The starting design is a nanobody that sits against a helical face of its target, a Dabb family protein from Amedibacillus dolichus.

Target: MVKHVLFVKLKDNSPASCEAVKELFLSMKEHIDFIRELQVGIDYLHSERSYDVVLELVVDSPEDLERYQSNDYHVHKVKSYIHKVRSASATVDYIY

Starting nanobody: QVQLVESGGSLVQPGGSLRLSCAASGRSFIPLTDGWFRQAPGKEREFVAAINVIDDRTNYADSAKGRFTLSRDNTKNTVYLQMNSLKPDDTAVYYCAASTSLRLKRDAGYYDYWGQGTQVTVSS

Computed backbone of the complex, before any changes:
């Protein structure tokens, strides 16, 4: 199993903006059938080190993570929107 | 807070055309759905049309189909409602609305952000 964890910091981290990002991330489960698990959280603490939204995604293998990274819905719909609204991002990908 | 501002409402003759626009003030918020509603005097606010910001899918009320067209300028984060073949029954205050949902819901309760409204009057 592979877990992809993505932290996103938004240019505008208002509740409305965070909810829009969360909804769009969650929509990937309906469009990308090899995603096994998908969880999205909005940060509540707002500390100096905090990001604003976290995505946690599980796929079966490293090959499936590559399929996700090149997936049409992910690249052309989700990533296109996220690039307009994000100020920073960080990722961790691990096998377990 | 997100503020939506409509413009373009006017007095037109039956059969005429009008283009409404709606923009978010501040430009920091990008919704997932933009919509238009209208309210005539003494009536409840009714759905006119909605567009999905992500895939440009649209949903039109029966009264709007074939006459009204939604479009969106993503560079300006602005939504437009082109209204053709206007009838006296189209007279109303038109409200733009926005949602953080991807679904093109017709119920006003699914829209969290609203403009102040713009008056459209079609005189017979």
């Amino acid at each position: 199993m592979v877990k992809h964890v993505l932290f996103v910091k938004l240019k505008d981290n208002s509740p409305a903006s965070c909810e829009a990002v969360k909804e769009l991330f969650l929509s990937m489960k309906e469009h990308i059938d090899f995603i096994r698990e998908l969880q999205v959280g909005i940060d509540y603490l707002h500390s100096e080190r905090s990001y604003d939204v976290v995505l946690e995604l599980v796929v079966d293998s490293p090959e499936d993570l590559e399929r996700y990274q090149s997936n049409d819905y992910h690249v052309h719909k989700v990533k296109s929107y996220i690039h307009k609204v994000r100020s920073a991002s960080a990722t961790v990908d691990y096998i377990y | 807070q997100v503020q939506l501002v409509e413009s373009g409402g006017s007095l037109v003759q039956p059969g005429g055309s009008l283009r409404l626009s709606c923009a978010a003030s501040g430009r920091s918020f990008i919704p997932l759905t933009d919509g238009w509603f209208r309210q005539a005097p003494g009536k409840e606010r009714e759905f006119v049309a909605a567009i999905n910001v992500i895939d440009d899918r649209t949903n039109y009320a029966d009264s709007a189909k074939g006459r009204f067209t939604l479009s969106r300028d993503n560079t300006k984060n602005t939504v437009y409602l082109q209204m053709n073949s206007l009838k006296p029954d189209d007279t109303a205050v038109y409200y733009c609305a926005a949602s953080t949902s991807l679904r093109l819901k017709r119920d006003a309760g699914y829209y969290d952000y609203w403009g102040q409204g713009t008056q459209v009057t079609v005189s017979s």

Residues are numbered sequentially along each chain, without an antibody numbering scheme. In the nanobody's CDR1, Ser28 hydrogen-bonds to the target's Asp12, and Phe29, Ile30 and Leu32 lie across the helices. Ile54 of CDR2 meets the target's Leu24, Lys77 and Tyr81. CDR3 follows the target from Ala16 to Leu24, and its Arg103 forms a salt bridge with target Glu30.

Every structure and outcome here is computed, with no experimental confirmation. Each step makes several nanobody mutations in the parent sequence, the best design so far.

## Step 1: Ile30, Leu32 and Tyr113

The mutations are Ile30→Val, Leu32→Phe and Tyr113→Gly. Ile30 rests on the target's Tyr81 and Val85, with a backbone hydrogen bond to Tyr81. Leu32 touches target Ala20, Glu23 and Tyr81, and Tyr113 covers Ala16.

Relative to the parent sequence, this variant is predicted to bind far worse. It has no reliable placement on the target, perhaps because three contacting side chains change size at once.

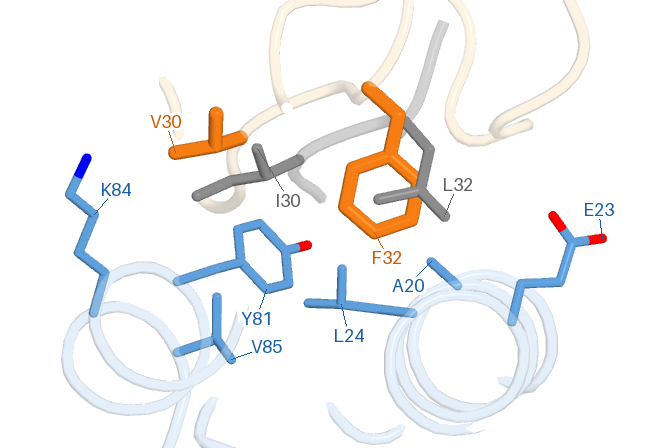
Leu32→Phe and Ile30→Val near target Ala20, Tyr81 and Val85, with old side chains gray, new ones orange and target residues blue. The close-ups each come from a single predicted structure, whose polar contacts are dashed; the text counts only contacts that most of the models share.

## Step 2: Thr33, Asp55, Thr100 and Tyr110

This step makes Thr33→Ser, Asp55→Ser, Thr100→Pro and Tyr110→Gly. Thr100 lies against the target's Ala16, Glu19 and Ala20, Asp55 grazes Lys77, and the other two make no lasting contact.

The variant shows better predicted binding and becomes the parent sequence. Pro100 keeps target Glu19 and Ala20, while the other new residues stay clear. Ile54 gains a backbone hydrogen bond to target Lys77, though Leu102 loses Leu24. Proline may stiffen CDR3 usefully, but its share cannot be separated out.

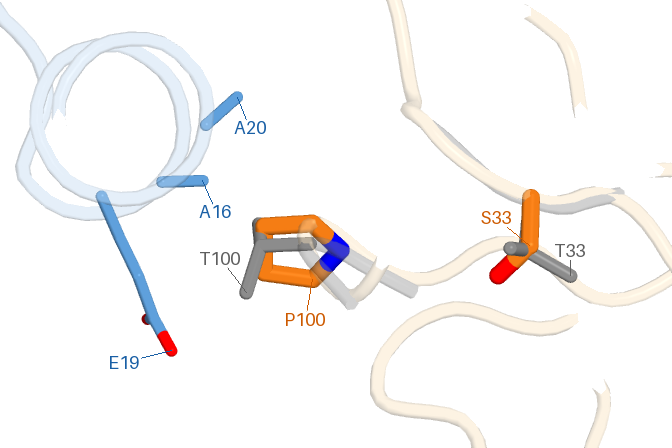
Thr100→Pro and Thr33→Ser, with target Ala16, Glu19 and Ala20.

## Step 3: Lys105, Asp107 and Asp112

Lys105→Tyr, Asp107→Ser and Asp112→Tyr replace three charged CDR3 residues, none in regular contact with the target.

Their predicted effect is to strengthen binding, and all three carry forward. Only Tyr112 reaches the target, lying against Ala16 and Glu19 and hydrogen-bonding to Glu19. It is the likeliest contributor, since a ring can cover surface beside a glutamate that would tend to repel aspartate.

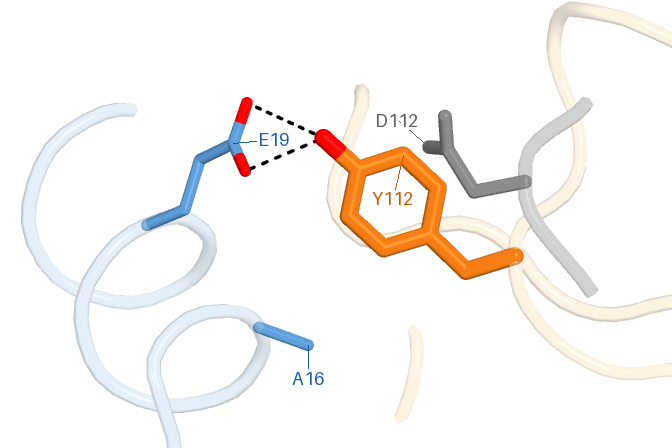
Asp112→Tyr beside target Ala16 and Glu19.

## Step 4: Arg27, Ser28 and Ser101

Next come Arg27→Lys, Ser28→Met and Ser101→Glu. Arg27 brushes the target's Asp12, Ser28 now only skims Lys11, Asp12 and Val85, and Ser101 grazes Glu23.

Compared with the parent sequence, the variant is predicted to bind worse. Lys27 stays marginal and Met28 settles against target Asp12, but Glu101 lands near target Glu19, and Tyr112 loses Ala16. Repulsion between the glutamates is a plausible cause.

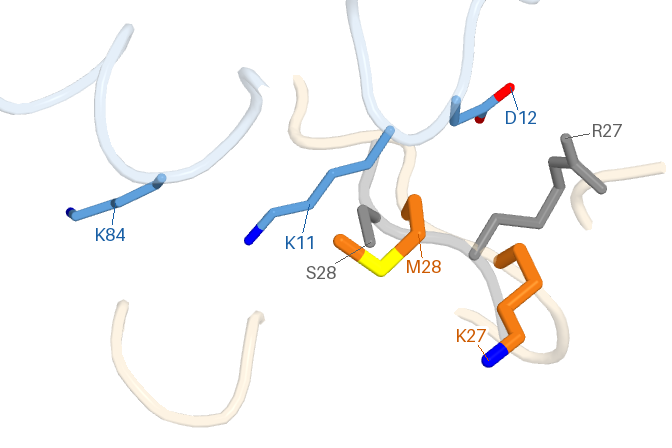
Ser28→Met and Arg27→Lys near target Lys11, Asp12 and Lys84.

## Step 5: Pro100, Gly110 and Tyr112

The mutations are Pro100→Val, Gly110→Asp and Tyr112→Asp. Pro100 touches the target's Glu19 and Ala20, Tyr112 engages Ala16 and Glu19, and Gly110 is out of contact.

This variant shows poorer predicted binding. Val100 adds target Ala16, but neither aspartate engages the target, and Leu102 loses a backbone hydrogen bond to target Glu23. Giving up the ring at 112 likely accounts for some of the drop.

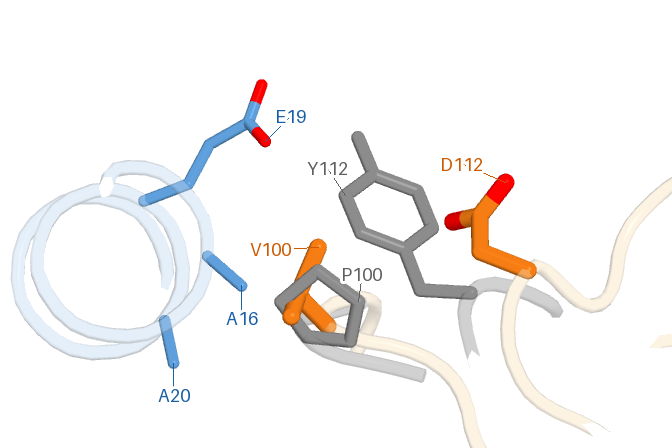
Pro100→Val and Tyr112→Asp, with target Ala16, Glu19 and Ala20.

## Step 6: Ser28, Phe29, Pro100 and Tyr112

This step combines Ser28→Thr, Phe29→Tyr, Pro100→Leu and Tyr112→Leu. Ser28 is peripheral, Phe29 rests on the target's Ala16 and Ser17, and Pro100 and Tyr112 flank target Glu19.

What these mutations are expected to do is weaken binding sharply. No dependable complex emerges, so contacts cannot explain the loss, though both loops are altered around the same target helix.

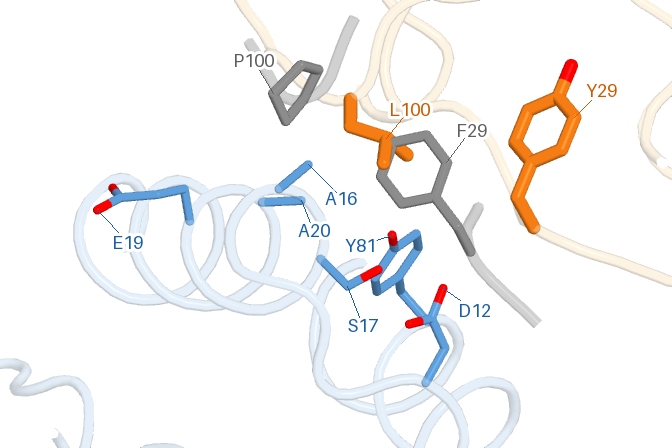
Pro100→Leu and Phe29→Tyr near target Ala16, Ser17, Glu19 and Ala20.

## Step 7: Phe29, Leu32, Ile54 and Tyr112

Here the mutations are Phe29→Tyr, Leu32→Tyr, Ile54→Leu and Tyr112→Trp. Phe29 and Tyr112 share the target's Ala16, while Leu32 and Ile54 share Tyr81.

Against the parent sequence, this variant is expected to bind much worse, and its position is uncertain. One possibility is that tyrosine is too bulky for the space Leu32 fills between target Ala20 and Tyr81.

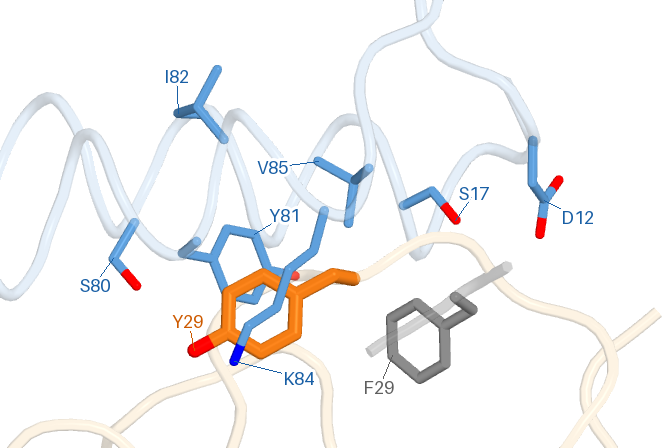
Phe29→Tyr, overlaid on the earlier design's pose, with target Asp12, Ser17, Tyr81 and Val85.

## Step 8: Ile30, Leu32, Ile54 and Tyr113

Leu32→Tyr and Ile54→Leu return, joined by Ile30→Thr and Tyr113→Gln. The old residues at 30, 32 and 54 surround the target's Tyr81, and Tyr113 touches Ala16.

The variant shows far poorer modelled binding, with no trustworthy pose. Reshaping the hydrophobic cluster around target Tyr81 and adding polar groups to it may spoil the fit.

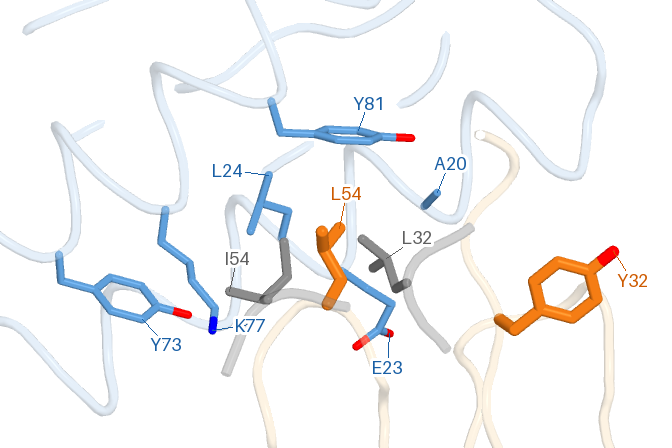
Ile54→Leu and Leu32→Tyr around target Leu24, Lys77 and Tyr81.

## Step 9: Ser28, Phe29 and Ser101

The mutations are Ser28→Gln, Phe29→Glu and Ser101→Asn. Both serines touch the target only lightly, while Phe29 covers its Ala16 and Ser17.

The predicted effect is to weaken binding greatly, leaving no settled placement. Glu29 is the natural suspect, since it trades a hydrophobic contact for a negative charge facing an already acidic region.

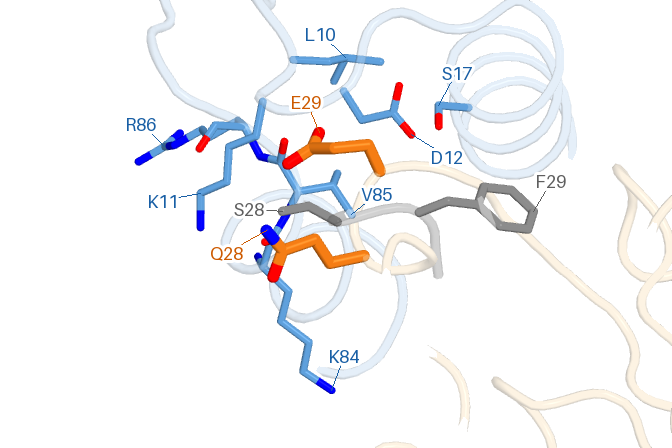
Phe29→Glu and Ser28→Gln, overlaid on the earlier design's pose, near target Asp12, Ser17 and Val85.

## Step 10: Phe29, Ile30, Arg103 and Tyr113

This step makes Phe29→Ile, Ile30→Thr, Arg103→His and Tyr113→Lys. Phe29 and Tyr113 meet the target's Ala16, Ile30 lies against Tyr81, Lys84 and Val85, and Arg103 now just grazes Glu23.

Relative to the parent sequence, the variant is predicted to bind far worse. Its docking is unresolved, but polar side chains at 30 and 113 may be poor substitutes for the nonpolar surface they replace.

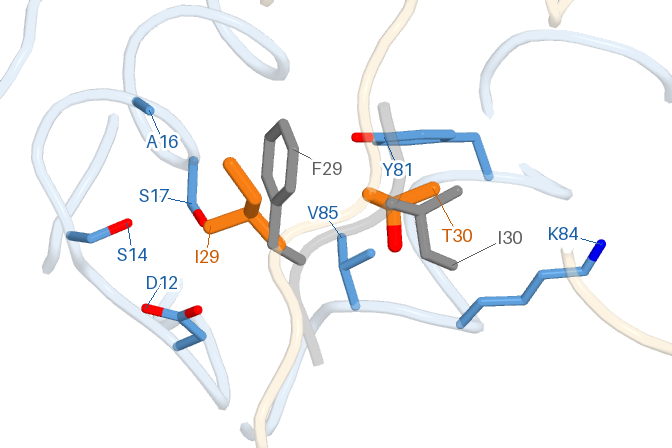
Ile30→Thr and Phe29→Ile, with target Ala16, Ser17, Tyr81 and Val85.

## Step 11: Phe29, Ile54, Leu102 and Arg103

Next are Phe29→Pro, Ile54→Val, Leu102→Gln and Arg103→Lys. Phe29 covers the target's Ala16 and Ser17, and Ile54 meets Leu24, Lys77 and Tyr81. Leu102 rests on target Glu23 and hydrogen-bonds to it through the backbone, while Arg103 skims it.

This variant shows much poorer predicted binding and finds no convincing position. All three loops give up hydrophobic bulk, which may be too much at once.

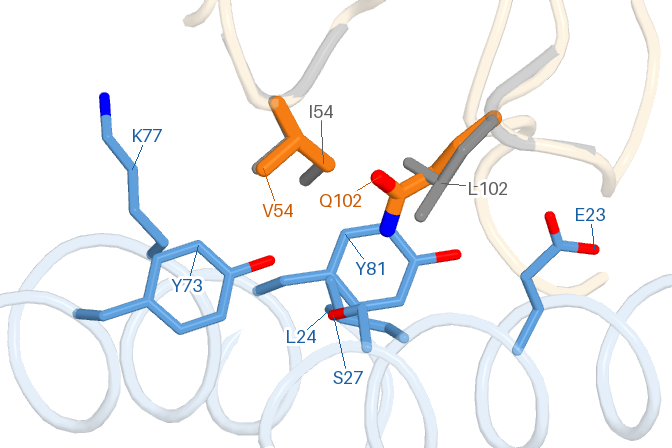
Leu102→Gln and Ile54→Val, overlaid on the earlier design's pose, near target Glu23, Leu24 and Tyr81.

## Step 12: Arg27, Ile30 and Pro31

Arg27→Tyr, Ile30→Asp and Pro31→Leu all fall in CDR1. Arg27 brushes the target's Asp12 and Pro31 brushes Tyr81, while Ile30 sits firmly against Tyr81, Lys84 and Val85.

What they do to binding, as modelled, is weaken it severely, with no reliable pose. Aspartate is costly to bury against nonpolar side chains, and losing the proline may also reshape the loop.

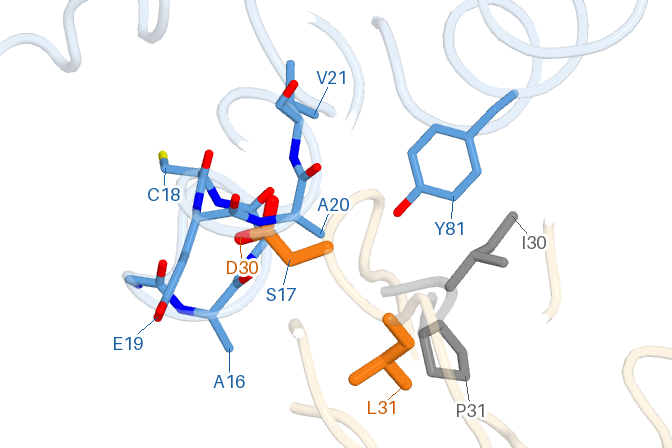
Ile30→Asp and Pro31→Leu, overlaid on the earlier design's pose, with target Ser17, Ala20 and Tyr81.

## Step 13: Ile30, Leu32, Ile54 and Leu102

The mutations are Ile30→Leu, Leu32→Phe, Ile54→Phe and Leu102→Asp. The first three sites enclose the target's Tyr81, and Leu102 lies against Glu23.

Compared with the parent sequence, this variant is expected to bind far worse and cannot be placed with confidence. Asp102 would face a like charge, and the cluster around target Tyr81 may need the right shape as well as hydrophobicity.

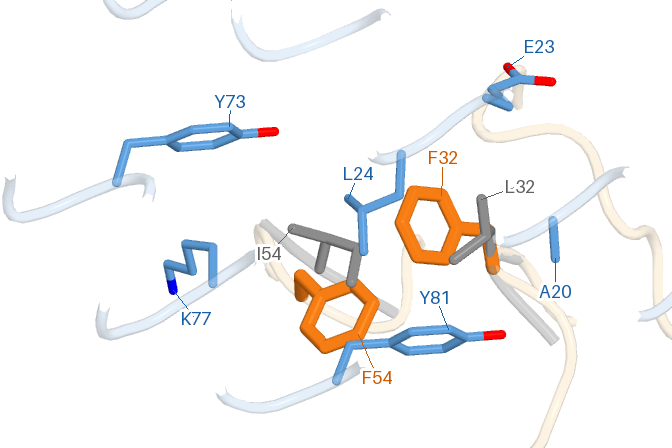
Leu32→Phe and Ile54→Phe, overlaid on the earlier design's pose, around target Ala20, Leu24 and Tyr81.

## Step 14: Ser28, Leu32, Ile54 and Pro100

This step combines Ser28→Tyr, Leu32→Ser, Ile54→Val and Pro100→Gly. Ser28 sits at the rim, Leu32 and Ile54 meet the target's Tyr81, and Pro100 touches Glu19 and Ala20.

The variant shows far poorer computed binding, without a well-defined complex. Shrinking three contacting residues could leave gaps, and glycine may loosen CDR3.

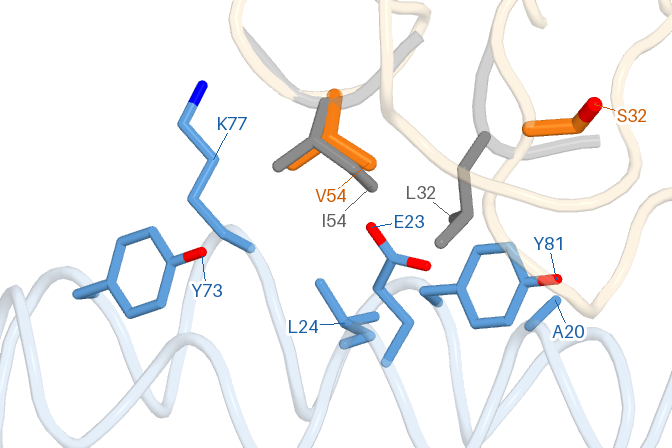
Ile54→Val and Leu32→Ser, overlaid on the earlier design's pose, near target Ala20, Leu24 and Tyr81.

## Step 15: Pro100, Ser101, Tyr112 and Tyr113

Pro100→Thr, Ser101→Ala, Tyr112→Ala and Tyr113→Leu rework CDR3. The old residues line the target's Ala16, Glu19 and Ala20, with Ser101 skimming Glu23.

Their expected effect is to weaken binding. Thr100 touches target Ala16, Glu19 and Ala20, and Ala101 stays marginal, but Ala112 and Leu113 both fall out of contact. The rings seem to supply reach that these smaller side chains lack.

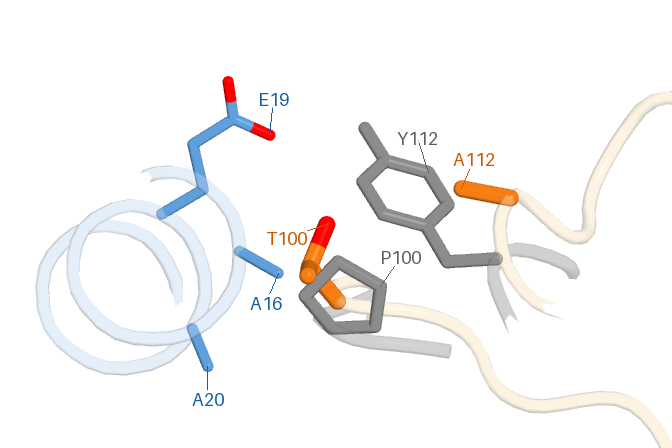
Pro100→Thr and Tyr112→Ala beside target Ala16, Glu19 and Ala20.

## Step 16: Ser28, Leu32, Leu102 and Tyr112

The mutations are Ser28→Gly, Leu32→Asn, Leu102→Phe and Tyr112→Phe. Ser28 is peripheral, both leucines touch the target's Glu23, and Tyr112 hydrogen-bonds to Glu19.

Against the parent sequence, the variant is predicted to bind much worse, and its placement is unreliable. Polar Asn32 is a plausible culprit between target Ala20 and Tyr81, though it is not tested alone.

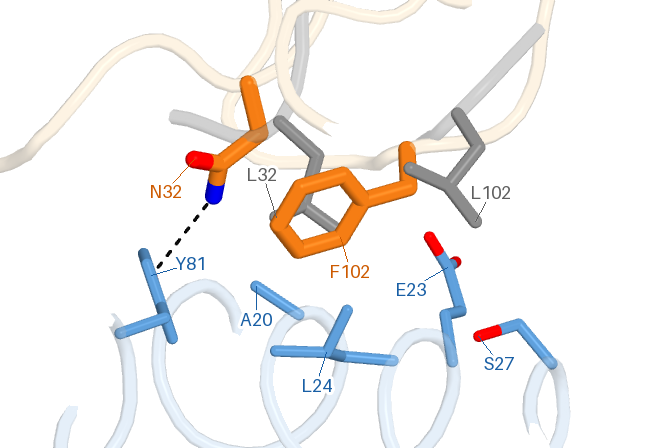
Leu102→Phe and Leu32→Asn near target Ala20, Glu23 and Tyr81.

## Step 17: Phe29, Ile54 and Tyr113

This step makes Phe29→Ile, Ile54→Phe and Tyr113→Phe. Phe29 covers the target's Ala16 and Ser17, Ile54 meets Leu24, Lys77 and Tyr81, and Tyr113 touches Ala16.

The variant shows essentially unchanged predicted binding, and the parent sequence stays. Ile29 keeps target Ser17, Phe54 keeps Leu24 and Lys77, and Phe113 keeps Ala16. Asp56 gains a salt bridge to target Lys77, perhaps offsetting the backbone hydrogen bonds lost at 54 and 102 and Tyr112's lost contact with target Ala16. This suggests that Ile29 and Phe54 do not by themselves explain steps 10 and 13.

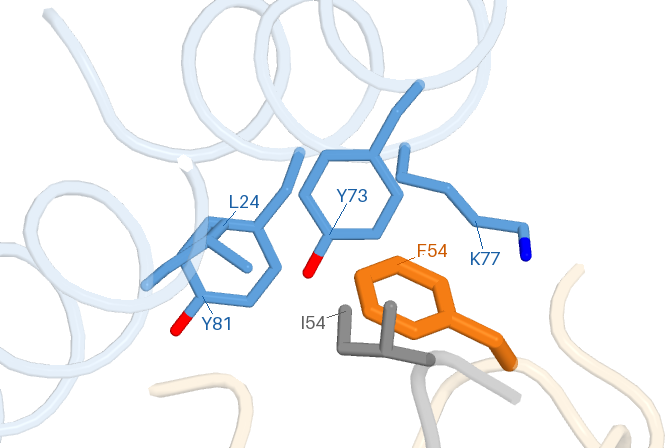
Ile54→Phe with target Leu24, Tyr73, Lys77 and Tyr81.

## Step 18: Ser28, Arg57, Ala108 and Tyr112

The mutations are Ser28→Gly, Arg57→Ser, Ala108→Pro and Tyr112→Trp. Ser28 skims the target, Arg57 and Ala108 make no lasting contact, and Tyr112 engages target Ala16 and Glu19.

The predicted effect is to strengthen binding, and all four are kept. Trp112 gives up the hydrogen bond but extends to target Pro15, while Gly28 stays marginal and Ser57 and Pro108 stay clear. The broader ring may help, though it is not isolated. Trp112 and Gly28 also appear in steps 7 and 16 respectively, where the accompanying mutations, including those at Leu32, now look more responsible.

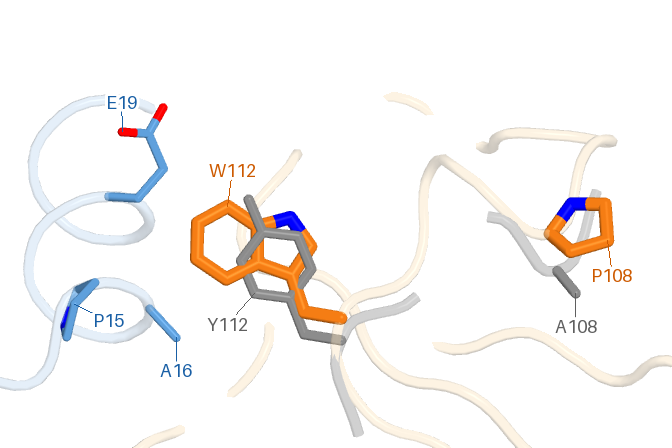
Tyr112→Trp and Ala108→Pro, with target Pro15, Ala16 and Glu19.

## The resulting design

The best design combines steps 2, 3 and 18. It is predicted to bind far better than the start, with moderate confidence in the modelled interface.

Final nanobody: QVQLVESGGSLVQPGGSLRLSCAASGRGFIPLSDGWFRQAPGKEREFVAAINVISDSTNYADSAKGRFTLSRDNTKNTVYLQMNSLKPDDTAVYYCAASPSLRLYRSPGGYWYWGQGTQVTVSS

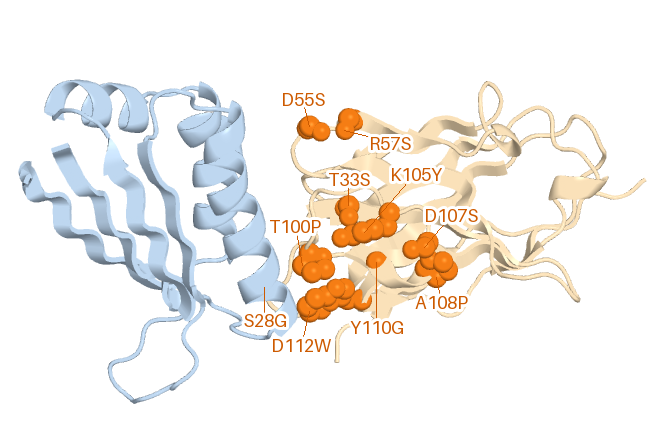
The whole final complex, with the target pale blue, the nanobody pale orange and side chains that differ from the start as orange spheres.

The predictions favor a hydrophobic cluster around the target's Tyr81, built from the nanobody's Ile30, Leu32 and Ile54, with backbone hydrogen bonds to target Tyr81 and Lys77. Every variant that changes Ile30 or Leu32 is predicted to fare far worse, although always alongside other mutations. Positions 29 and 54 appear to accept some other hydrophobic side chains.

Along the target's Pro15 to Glu23, the predictions favor tryptophan or tyrosine at nanobody position 112, a ring at 113, compact proline at 100 and leucine at 102. They argue against acidic side chains facing target Glu19 and Glu23, against polar or charged replacements in CDR1's hydrophobic contacts, and against reshaping several residues around target Tyr81 at once.